The target was a FadR family transcriptional regulator from Bacillales.

Target sequence: MENLKLKRRSLVDDVVNLFLKDVEIGLYTYGEKLPSQKELATRYNVSLIVIREALTKLSAVGMISFHQGKGTYLKKSDQGTSVSPDFSSLIFHNISNLLEIVEARQIVERETSSLAAKRRTNQNILEIEKAIDEMKKSLNDYENFAKWDVEFHIAIAKASNNQVLQKIIMLLIDSYRAEVSKFFKIPGIIEKVLKEHESIYHHILNGNSSEASFIMRTHFELPEKVFSVKIAESEN

Starting binder sequence: SKTKEEAKKEFLAKINKKWKEIEKLMKELRKKGGNSEKLKKDIEAIAEKIVMDAFKYLDEAGDRELTNETFVKIAAIYIEIN

Modelled complex:
């Protein structure tokens, strides 16, 4: 069951990633008509069902639009009702951007943690608690732990009651989800991160804005050092 | 303090022994071109013991810097073998 579910998700995600790479190299022109679903199925060597699901995901994130009777178009970046395709594509394909993303997250998230401690609602607290509870259930499932790590950070960003900062954080997190998953494979990381998340949660619950900010800032210290090691080893 | 200094000495003694064991296994793994799942599992098992030692030391002494350095070394080993 688990292996079959993983294969289907992987294939759709592979098509999305290949499409994004083809946009990056200029194979598809912004604002112009894309090849038909049948042509895309042939290009990527997958079924029409897989292409339809991939296109649905791309439409949901604002990369493409469907025009009745006219086909499917690659959206222009300035139509901005969702995450910018150019920003996401750029970040996905550059390992040195990983360290810049971690730095950006640390700067923004230490501040949204402080705001969350001041502004959180009861509903915000329930969402943060749910993420922690799901992480506790996932100590032996690093992919699921990584999923709920993302939800934890997004829930805190939401609790800051600043929609602009929330969208910035969501964009930064989305651009490196796979690297977060790999990080949690390293021995000891899951346990350390869960302890830090619980501490951040308790300070947000109790309104301790300075302490929530401090712990969120230090929460990024180990990822930053680990990713630095990974980059140094890939260059030599 | 006396207690924090004793905790540090005990921690370093424990992990130095385990680091030497990992170095030996890493040399064997490199000889095999990285192609031994048994050696990888043995290295990871020792790394997990170092992780447990690091958490205990952190609880006893609050030494975030040495603990983080220890976790970085674990990460470097994991990246090399995987």
């Amino acid at each position: 069951m688990e292996n079959l579910k993983l294969k289907r998700r992987s294939l759709v995600d592979d098509v999305v990633n290949l499409f994004l790479k083809d946009v990056e190299i200029g194979l598809y022109t912004y604002g112009e008509k894309l090849p038909s679903q049948k042509e895309l199925a042939t290009r990527y060597n997958v079924s029409l069902i897989v292409i339809r699901e991939a296109l649905t995901k791309l439409s949901a994130v604002g990369m493409i639009s469907f025009h009745q009777g006219k086909g499917t178009y690659l959206k222009k970046s300035d139509q901005g009702t969702s995450v910018s395709p150019d920003f996401s594509s750029l970040i996905f394909h550059n390992i040195s951007n990983l360290l810049e993303i971690v730095e950006a997250r640390q700067i923004v998230e230490r501040e949204t943690s402080s705001l969350a401690a001041k502004r959180r609602t009861n509903q915000n607290i329930l969402e943060i608690e749910k993420a922690i509870d799901e992480m506790k259930k996932s100590l032996n499932d690093y992919e699921n732990f990584a999923k709920w790590d993302v939800e934890f950070h997004i829930a805190i960003a939401k609790a800051s009651n600043n929609q602009v900062l929330q969208k910035i954080i969501m964009l930064l997190i989305d651009s490196y989800r796979a690297e977060v998953s790999k990080f949690f494979k390293i021995p000891g990381i899951i346990e350390k991160v869960l302890k830090e998340h619980e501490s951040i949660y308790h300070h947000i619950l109790n309104g301790n804005s300075s302490e929530a900010s401090f712990i969120m800032r230090t929460h990024f210290e180990l990822p930053e050092k680990v990713f630095s090691v990974k980059i140094a080893e890939s260059e030599n | 303090s006396k207690t924090k200094e004793e905790a540090k000495k005990e921690f370093l003694a424990k992990i130095n022994k385990k680091w030497k064991e990992i170095e030996k296994l890493m040399k064997e793994l490199r000889k095999k071109g990285g192609n031994s799942e048994k050696l990888k599992k043995d290295i990871e098992a020792i790394a997990e013991k170092i992780v447990m030692d690091a958490f205990k030391y952190l609880d006893e002494a609050g030494d975030r810097e040495l603990t983080n350095e220890t976790f970085v070394k674990i990460a470097a080993i994991y990246i090399e073998i995987n």

All structures and binding outcomes here were computed, and none was tested by experiment.

The first mutant carried A75I, in helix 3 of the binder. The starting design had no reliable placement on the target, so A75 had no contacts to assign. Introduced into the binder, A75I gave a lower predicted affinity. The mutant could not be placed reliably either, which left the decline unexplained. The starting design remained the current lead.

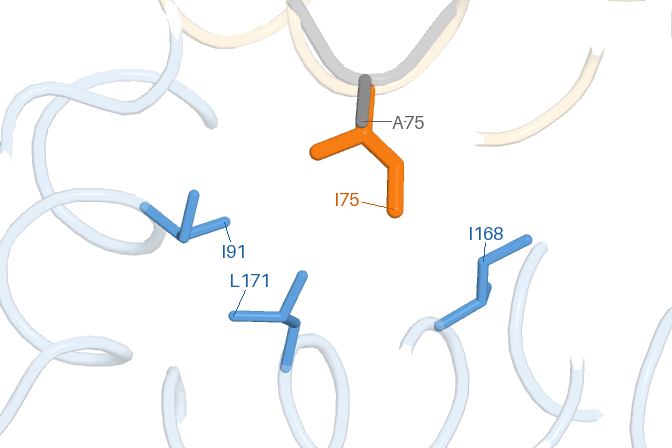
A75I near target I91, I168 and L171, with the earlier binder overlaid on the mutant's pose, the old side chain gray, the new one orange and target residues blue. These views use one predicted model apiece and draw its polar contacts as dashes; the text counts only contacts that most of the models share.

F71E exchanged an aromatic ring in helix 3, also without assignable contacts, for a carboxylate. The sequence containing it was predicted to bind more loosely than the current lead. Its position stayed uncertain, so the loss of hydrophobic surface was only a possible cause.

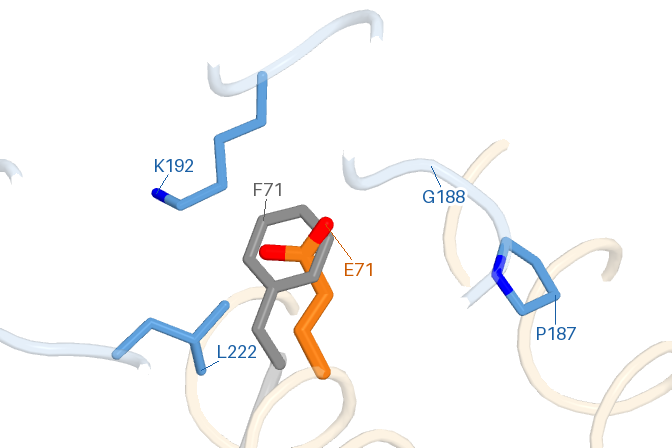
F71E with target P187, G188, K192 and L222.

N68I and A75L together made helix 3 more hydrophobic at two positions with no established partners. Compared with that of the current lead, this mutant's modelled affinity was lower. No dependable binding mode emerged, and neither substitution could be blamed separately.

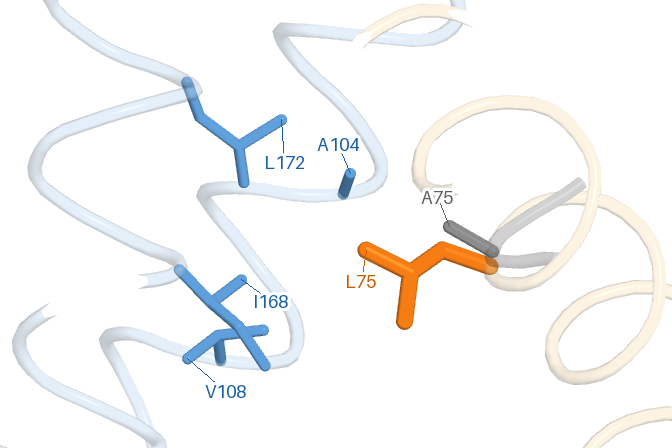
A75L near target A104, V108, I168 and L172, with the earlier binder overlaid on the mutant's pose.

I79F put an aromatic ring near the end of helix 3, where the isoleucine had no defined contacts. It left predicted affinity far higher. The binder now took a well-defined position, with F79 against target I186, V226, V229, K230 and E233. The larger, flatter side chain probably anchored it by spanning hydrophobic surface between a target loop and the neighbouring helix. This mutant became the current lead.

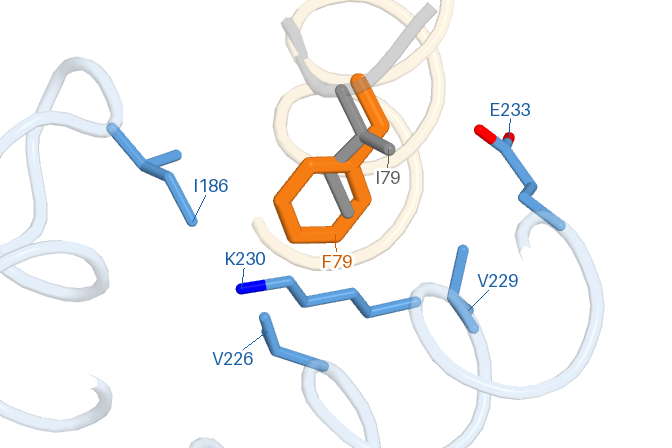
I79F with target I186, V226, V229, K230 and E233.

R64F replaced a helix 3 arginine that rested against target T218 and formed a salt bridge with target E221. Modelling suggested poorer binding than for the current lead. F64 made no lasting contact with the target, so the substitution appeared to give up a charge pair for nothing in return.

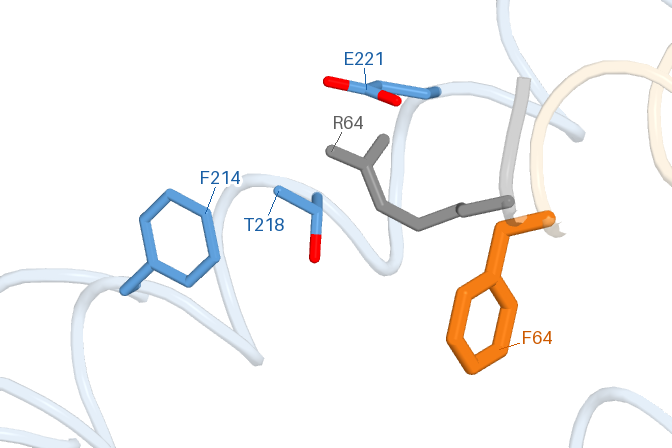
R64F with target F214, T218 and E221.

E48Y changed a helix 2 glutamate that only grazed target P187. This mutant was predicted to bind about as well as the current lead. Y48 lay more fully against P187, but binder V51 lost its contact with that proline, and the two effects may have cancelled. The current lead kept E48.

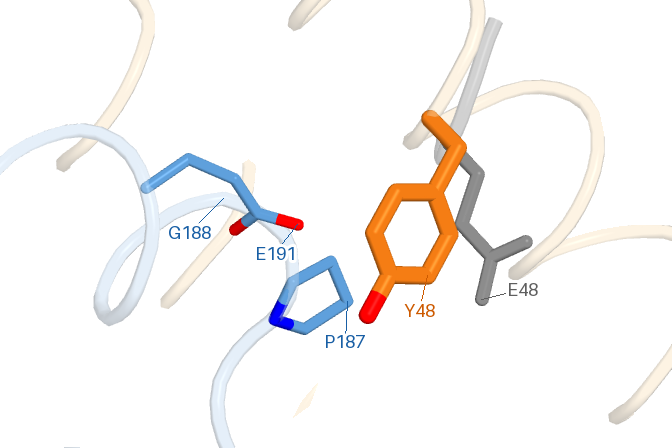
E48Y with target P187, G188 and E191.

The next mutant paired D59P in helix 2 with E80N in helix 3. D59 had made marginal contact with target K195, and E80 with target E233. Together, the substitutions compromised predicted affinity. P59 had no stable partner, N80 still only brushed E233, and the hydrogen bond from binder N68 moved from target K192 to E221. Proline may have disturbed helix 2, but its effect was not isolated.

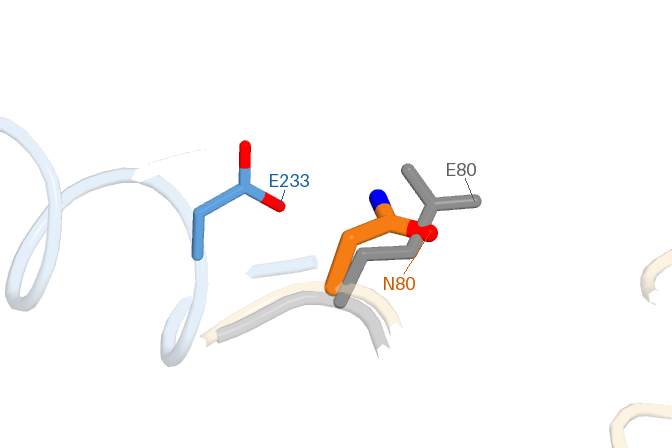
E80N with target E233.

F55E in helix 2 was combined with A75L in helix 3. F55 had lain against target E191, K192 and K195, and A75 against target I186 and V226. The sequence containing both was predicted to bind far more loosely than the current lead, and it could no longer be placed with confidence. A new negative charge near target E191, crowding at binder position 75, or both could have been responsible.

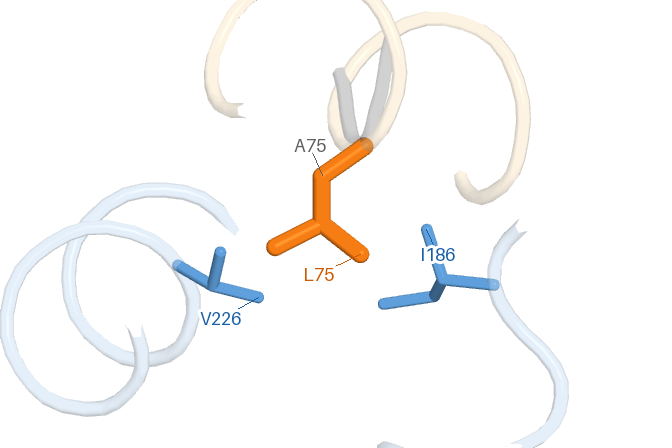
A75L with target I186 and V226, the mutant overlaid on the earlier design's pose.

N68S shortened a helix 3 side chain that hydrogen-bonded to target K192. The mutant's computed affinity, compared with that of the current lead, was far lower, and its binding mode became uncertain. Serine is also polar, but it probably lacked the reach of the asparagine amide across the interface.

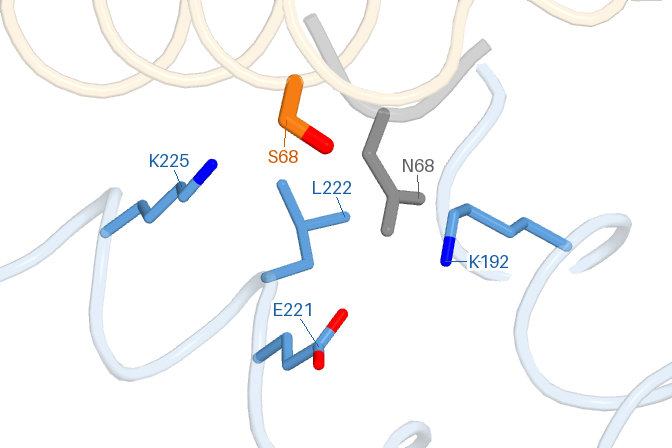
N68S with target K192, E221, L222 and K225.

F55L put a smaller hydrophobic side chain in place of the helix 2 ring that contacted target E191, K192 and K195. It left modelled affinity far higher. L55 kept E191 and K192 while releasing K195, and new contacts formed between binder M52 and target E191 and between binder F71 and target I189. Removing bulk while keeping a nonpolar surface probably let both helices settle more closely. The mutant, carrying I79F and F55L, became the current lead.

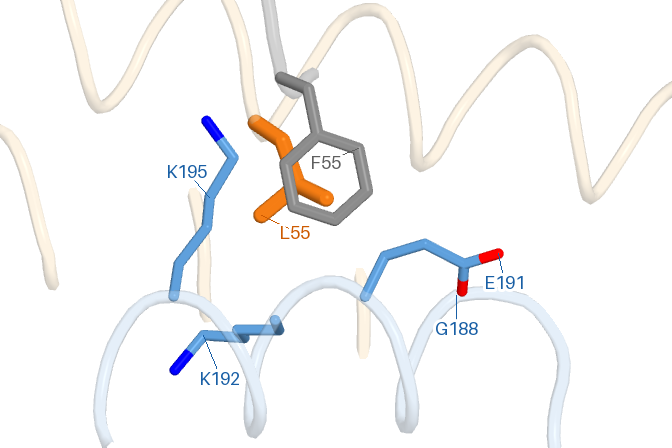
F55L with target G188, E191, K192 and K195.

E44I and R64H came next. In helix 2, E44 had no consistent target contact, while R64 in helix 3 still met target T218 and paired with E221. The calculations suggested poorer binding than for the current lead. I44 reached target P187, but H64 only skimmed target K192. Binder L55 picked up target K195, while binder M52 lost target E191 and binder F71 lost target G188 and I189. The missing salt bridge was a plausible cause, as with R64F, though E44I could have contributed.

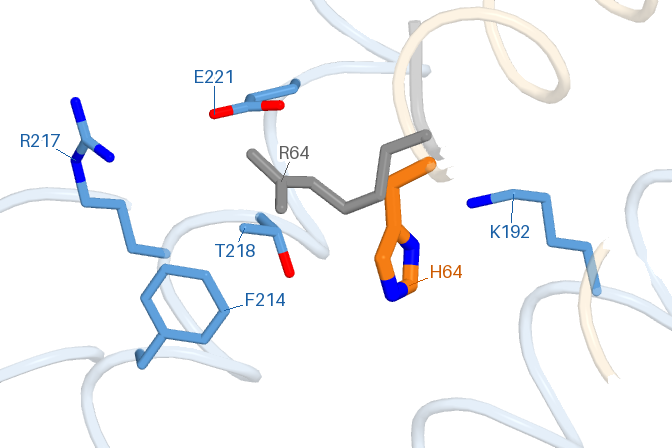
R64H with target K192, F214, R217, T218 and E221.

R64Y and A75Y placed two tyrosines on helix 3, where R64 had engaged target T218 and E221 and A75 had faced target I186 and V226. This mutant was predicted to bind far worse than the current lead. Y64 lay against target E196, I215 and T218, with no salt bridge. Y75 kept the alanine's partners and binder L55 gained target K195, but binder M52, I74 and F79 lost target E191, P187 and I186, respectively. A large ring at position 75 may have propped the surfaces apart, compounding the lost charge pair.

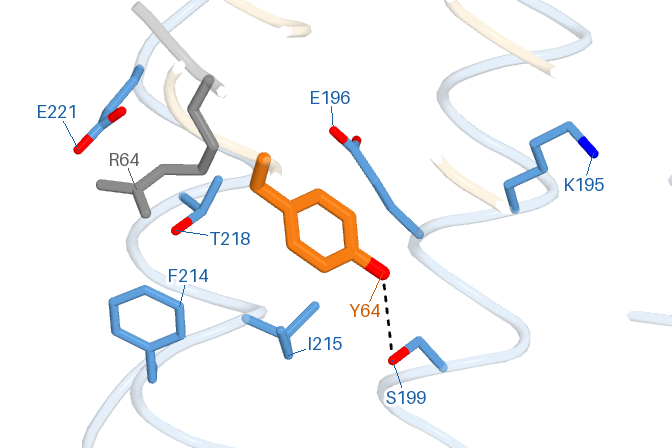
R64Y with target E196, I215, T218, E221 and their neighbours.

E48Y was then paired with V51A, one turn along helix 2. In the current lead, E48 sat near the like charge of target E191, and V51 rested on target P187 and G188. Introduced together, the substitutions improved predicted affinity. Y48 covered target P187, G188 and E191 and hydrogen-bonded to E191, while A51 touched the loop only lightly. Binder E44 and A47 gained contact with target P187, and binder N68 gained a hydrogen bond to target E221.

The alanine may have made room for the loop while the tyrosine replaced a repulsion with a hydrogen bond. However, E48Y alone had been neutral before F55L was present, and V51A was never tried alone, so the credit belonged to the pair. Both were carried into the current lead.

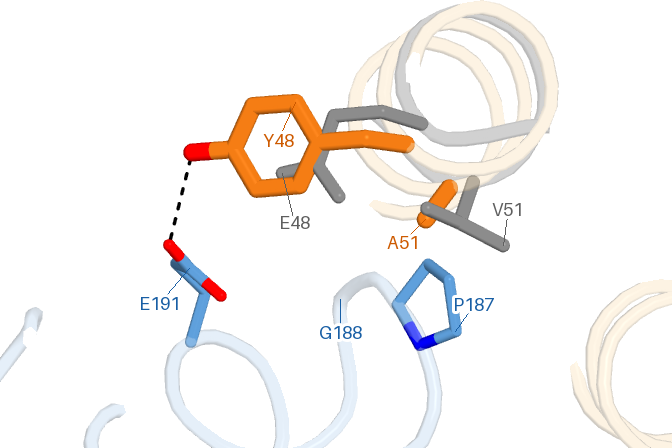
E48Y and V51A with target P187, G188 and E191.

A47W enlarged a helix 2 alanine that sat against target P187. The sequence containing it was expected to bind more loosely than the current lead. W47 still met P187, but binder Y48 lost target G188 and binder I74 lost P187. The indole probably pushed the loop away from its other partners.

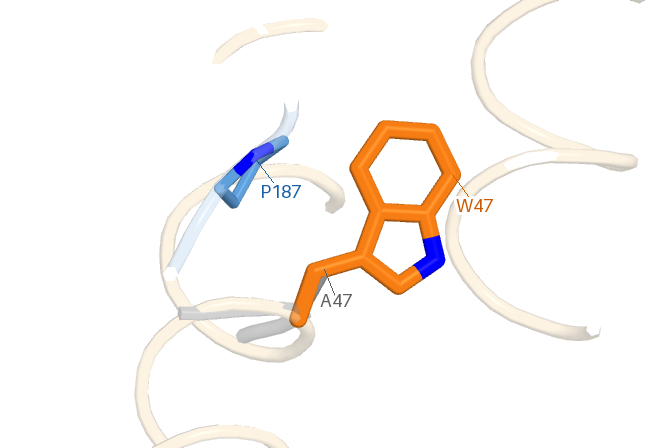
A47W with target P187.

A51L added bulk where helix 2 lightly touched target P187 and G188. Against that of the current lead, the mutant's predicted affinity was far lower. L51 pressed on G188, while binder A47 and I74 both lost P187. The target loop seemed to fit best with a small residue here, consistent with the earlier result that included V51A.

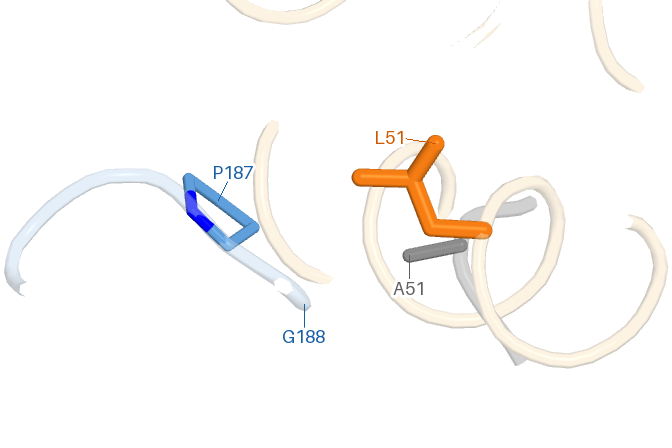
A51L with target P187 and G188.

R64K and F79Q altered opposite ends of helix 3. R64 had contacted target T218 and E221, and F79 had covered target I186, V226 and K230. The pair left computed affinity lower than the current lead's. K64 kept the positive charge but formed no salt bridge, merely brushing target F214 and T218. Q79 made only slight contact with V226 and K230, and binder N68 lost its hydrogen bond to E221. Both ends probably loosened, although their shares could not be separated.

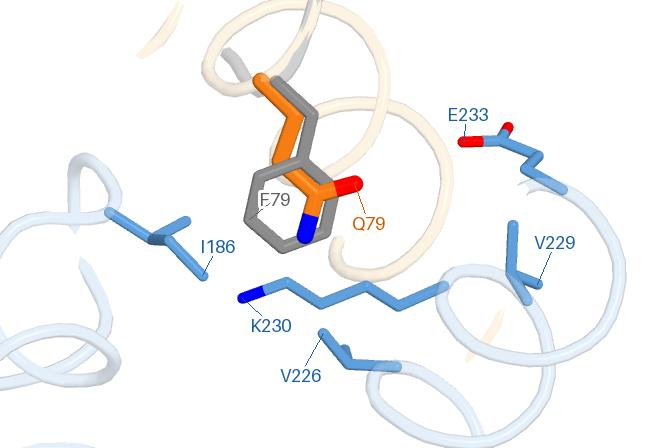
F79Q with target I186, V226, V229, K230 and E233.

A75E introduced a charge where helix 3 faced target I186 and V226. Modelling pointed to far poorer binding than for the current lead. The binder shifted, bringing E75 against target V83, S84 and F87, with a hydrogen bond to the S84 backbone. Binder E44, Y78 and F79 lost target P187, I186 and V226, respectively. The original hydrophobic site apparently could not accommodate a longer, charged side chain.

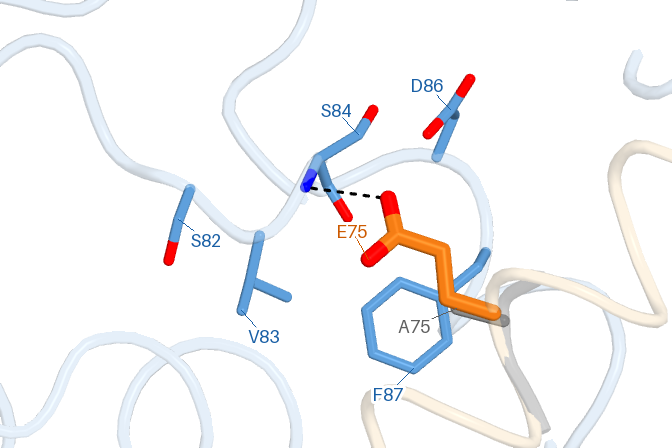
A75E near target V83, S84 and F87, with the earlier binder overlaid on the mutant's pose.

M52K and R64Y replaced the helix 2 methionine lying against target E191 and the helix 3 arginine engaging target T218 and E221. This mutant was predicted to bind worse than the current lead. K52 found no lasting partner despite a charge complementary to E191. Y64 rested on target F214 and T218 without a salt bridge, and binder N68 lost its hydrogen bond to E221. Lost packing and lost polar contacts may both have mattered.

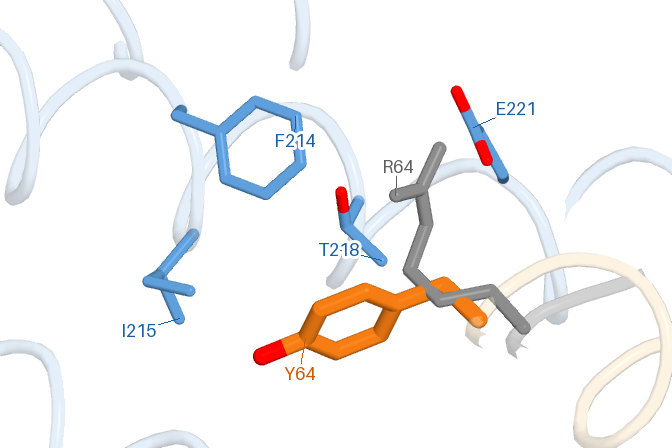
R64Y with target F214, I215, T218 and E221.

The best design overall carried E48Y, V51A, F55L and I79F. It had a confidently modelled interface and was predicted to bind far better than the starting design.

Final binder sequence: SKTKEEAKKEFLAKINKKWKEIEKLMKELRKKGGNSEKLKKDIEAIAYKIAMDALKYLDEAGDRELTNETFVKIAAIYFEIN

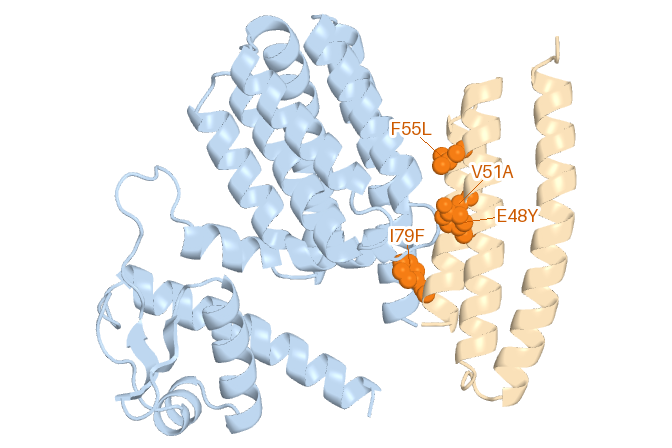
The final complex, with the target pale blue, the binder pale orange and side chains that differ from the start shown as orange spheres.

The predictions favored a binder that fitted closely around the target's I186–G188 loop and reached the helices beside it. On binder helix 3, that meant an aromatic F79 against target I186, V226 and K230, and a small A75 facing I186 and V226. Binder F71, V72, I74 and Y78 completed this hydrophobic face, although the last three were never varied. Polar support came from binder R64 and N68, which in the final design formed a salt bridge and a hydrogen bond with target E221.

On helix 2, the predictions favored leucine over phenylalanine at position 55, and Y48 together with small alanines at 47 and 51 around target P187 and G188. Binder E44 against target P187, M52 against target E191 and D59 paired with target K195 also took part, though none was varied alone.

The changes to avoid were added bulk at binder positions 47, 51 and 75, charge at 75, shortening N68 and replacing R64. Every mutant lacking that arginine was predicted to bind worse, although only R64F isolated the position. A new contact generally did not pay when neighbouring residues lost their hold on the target loop.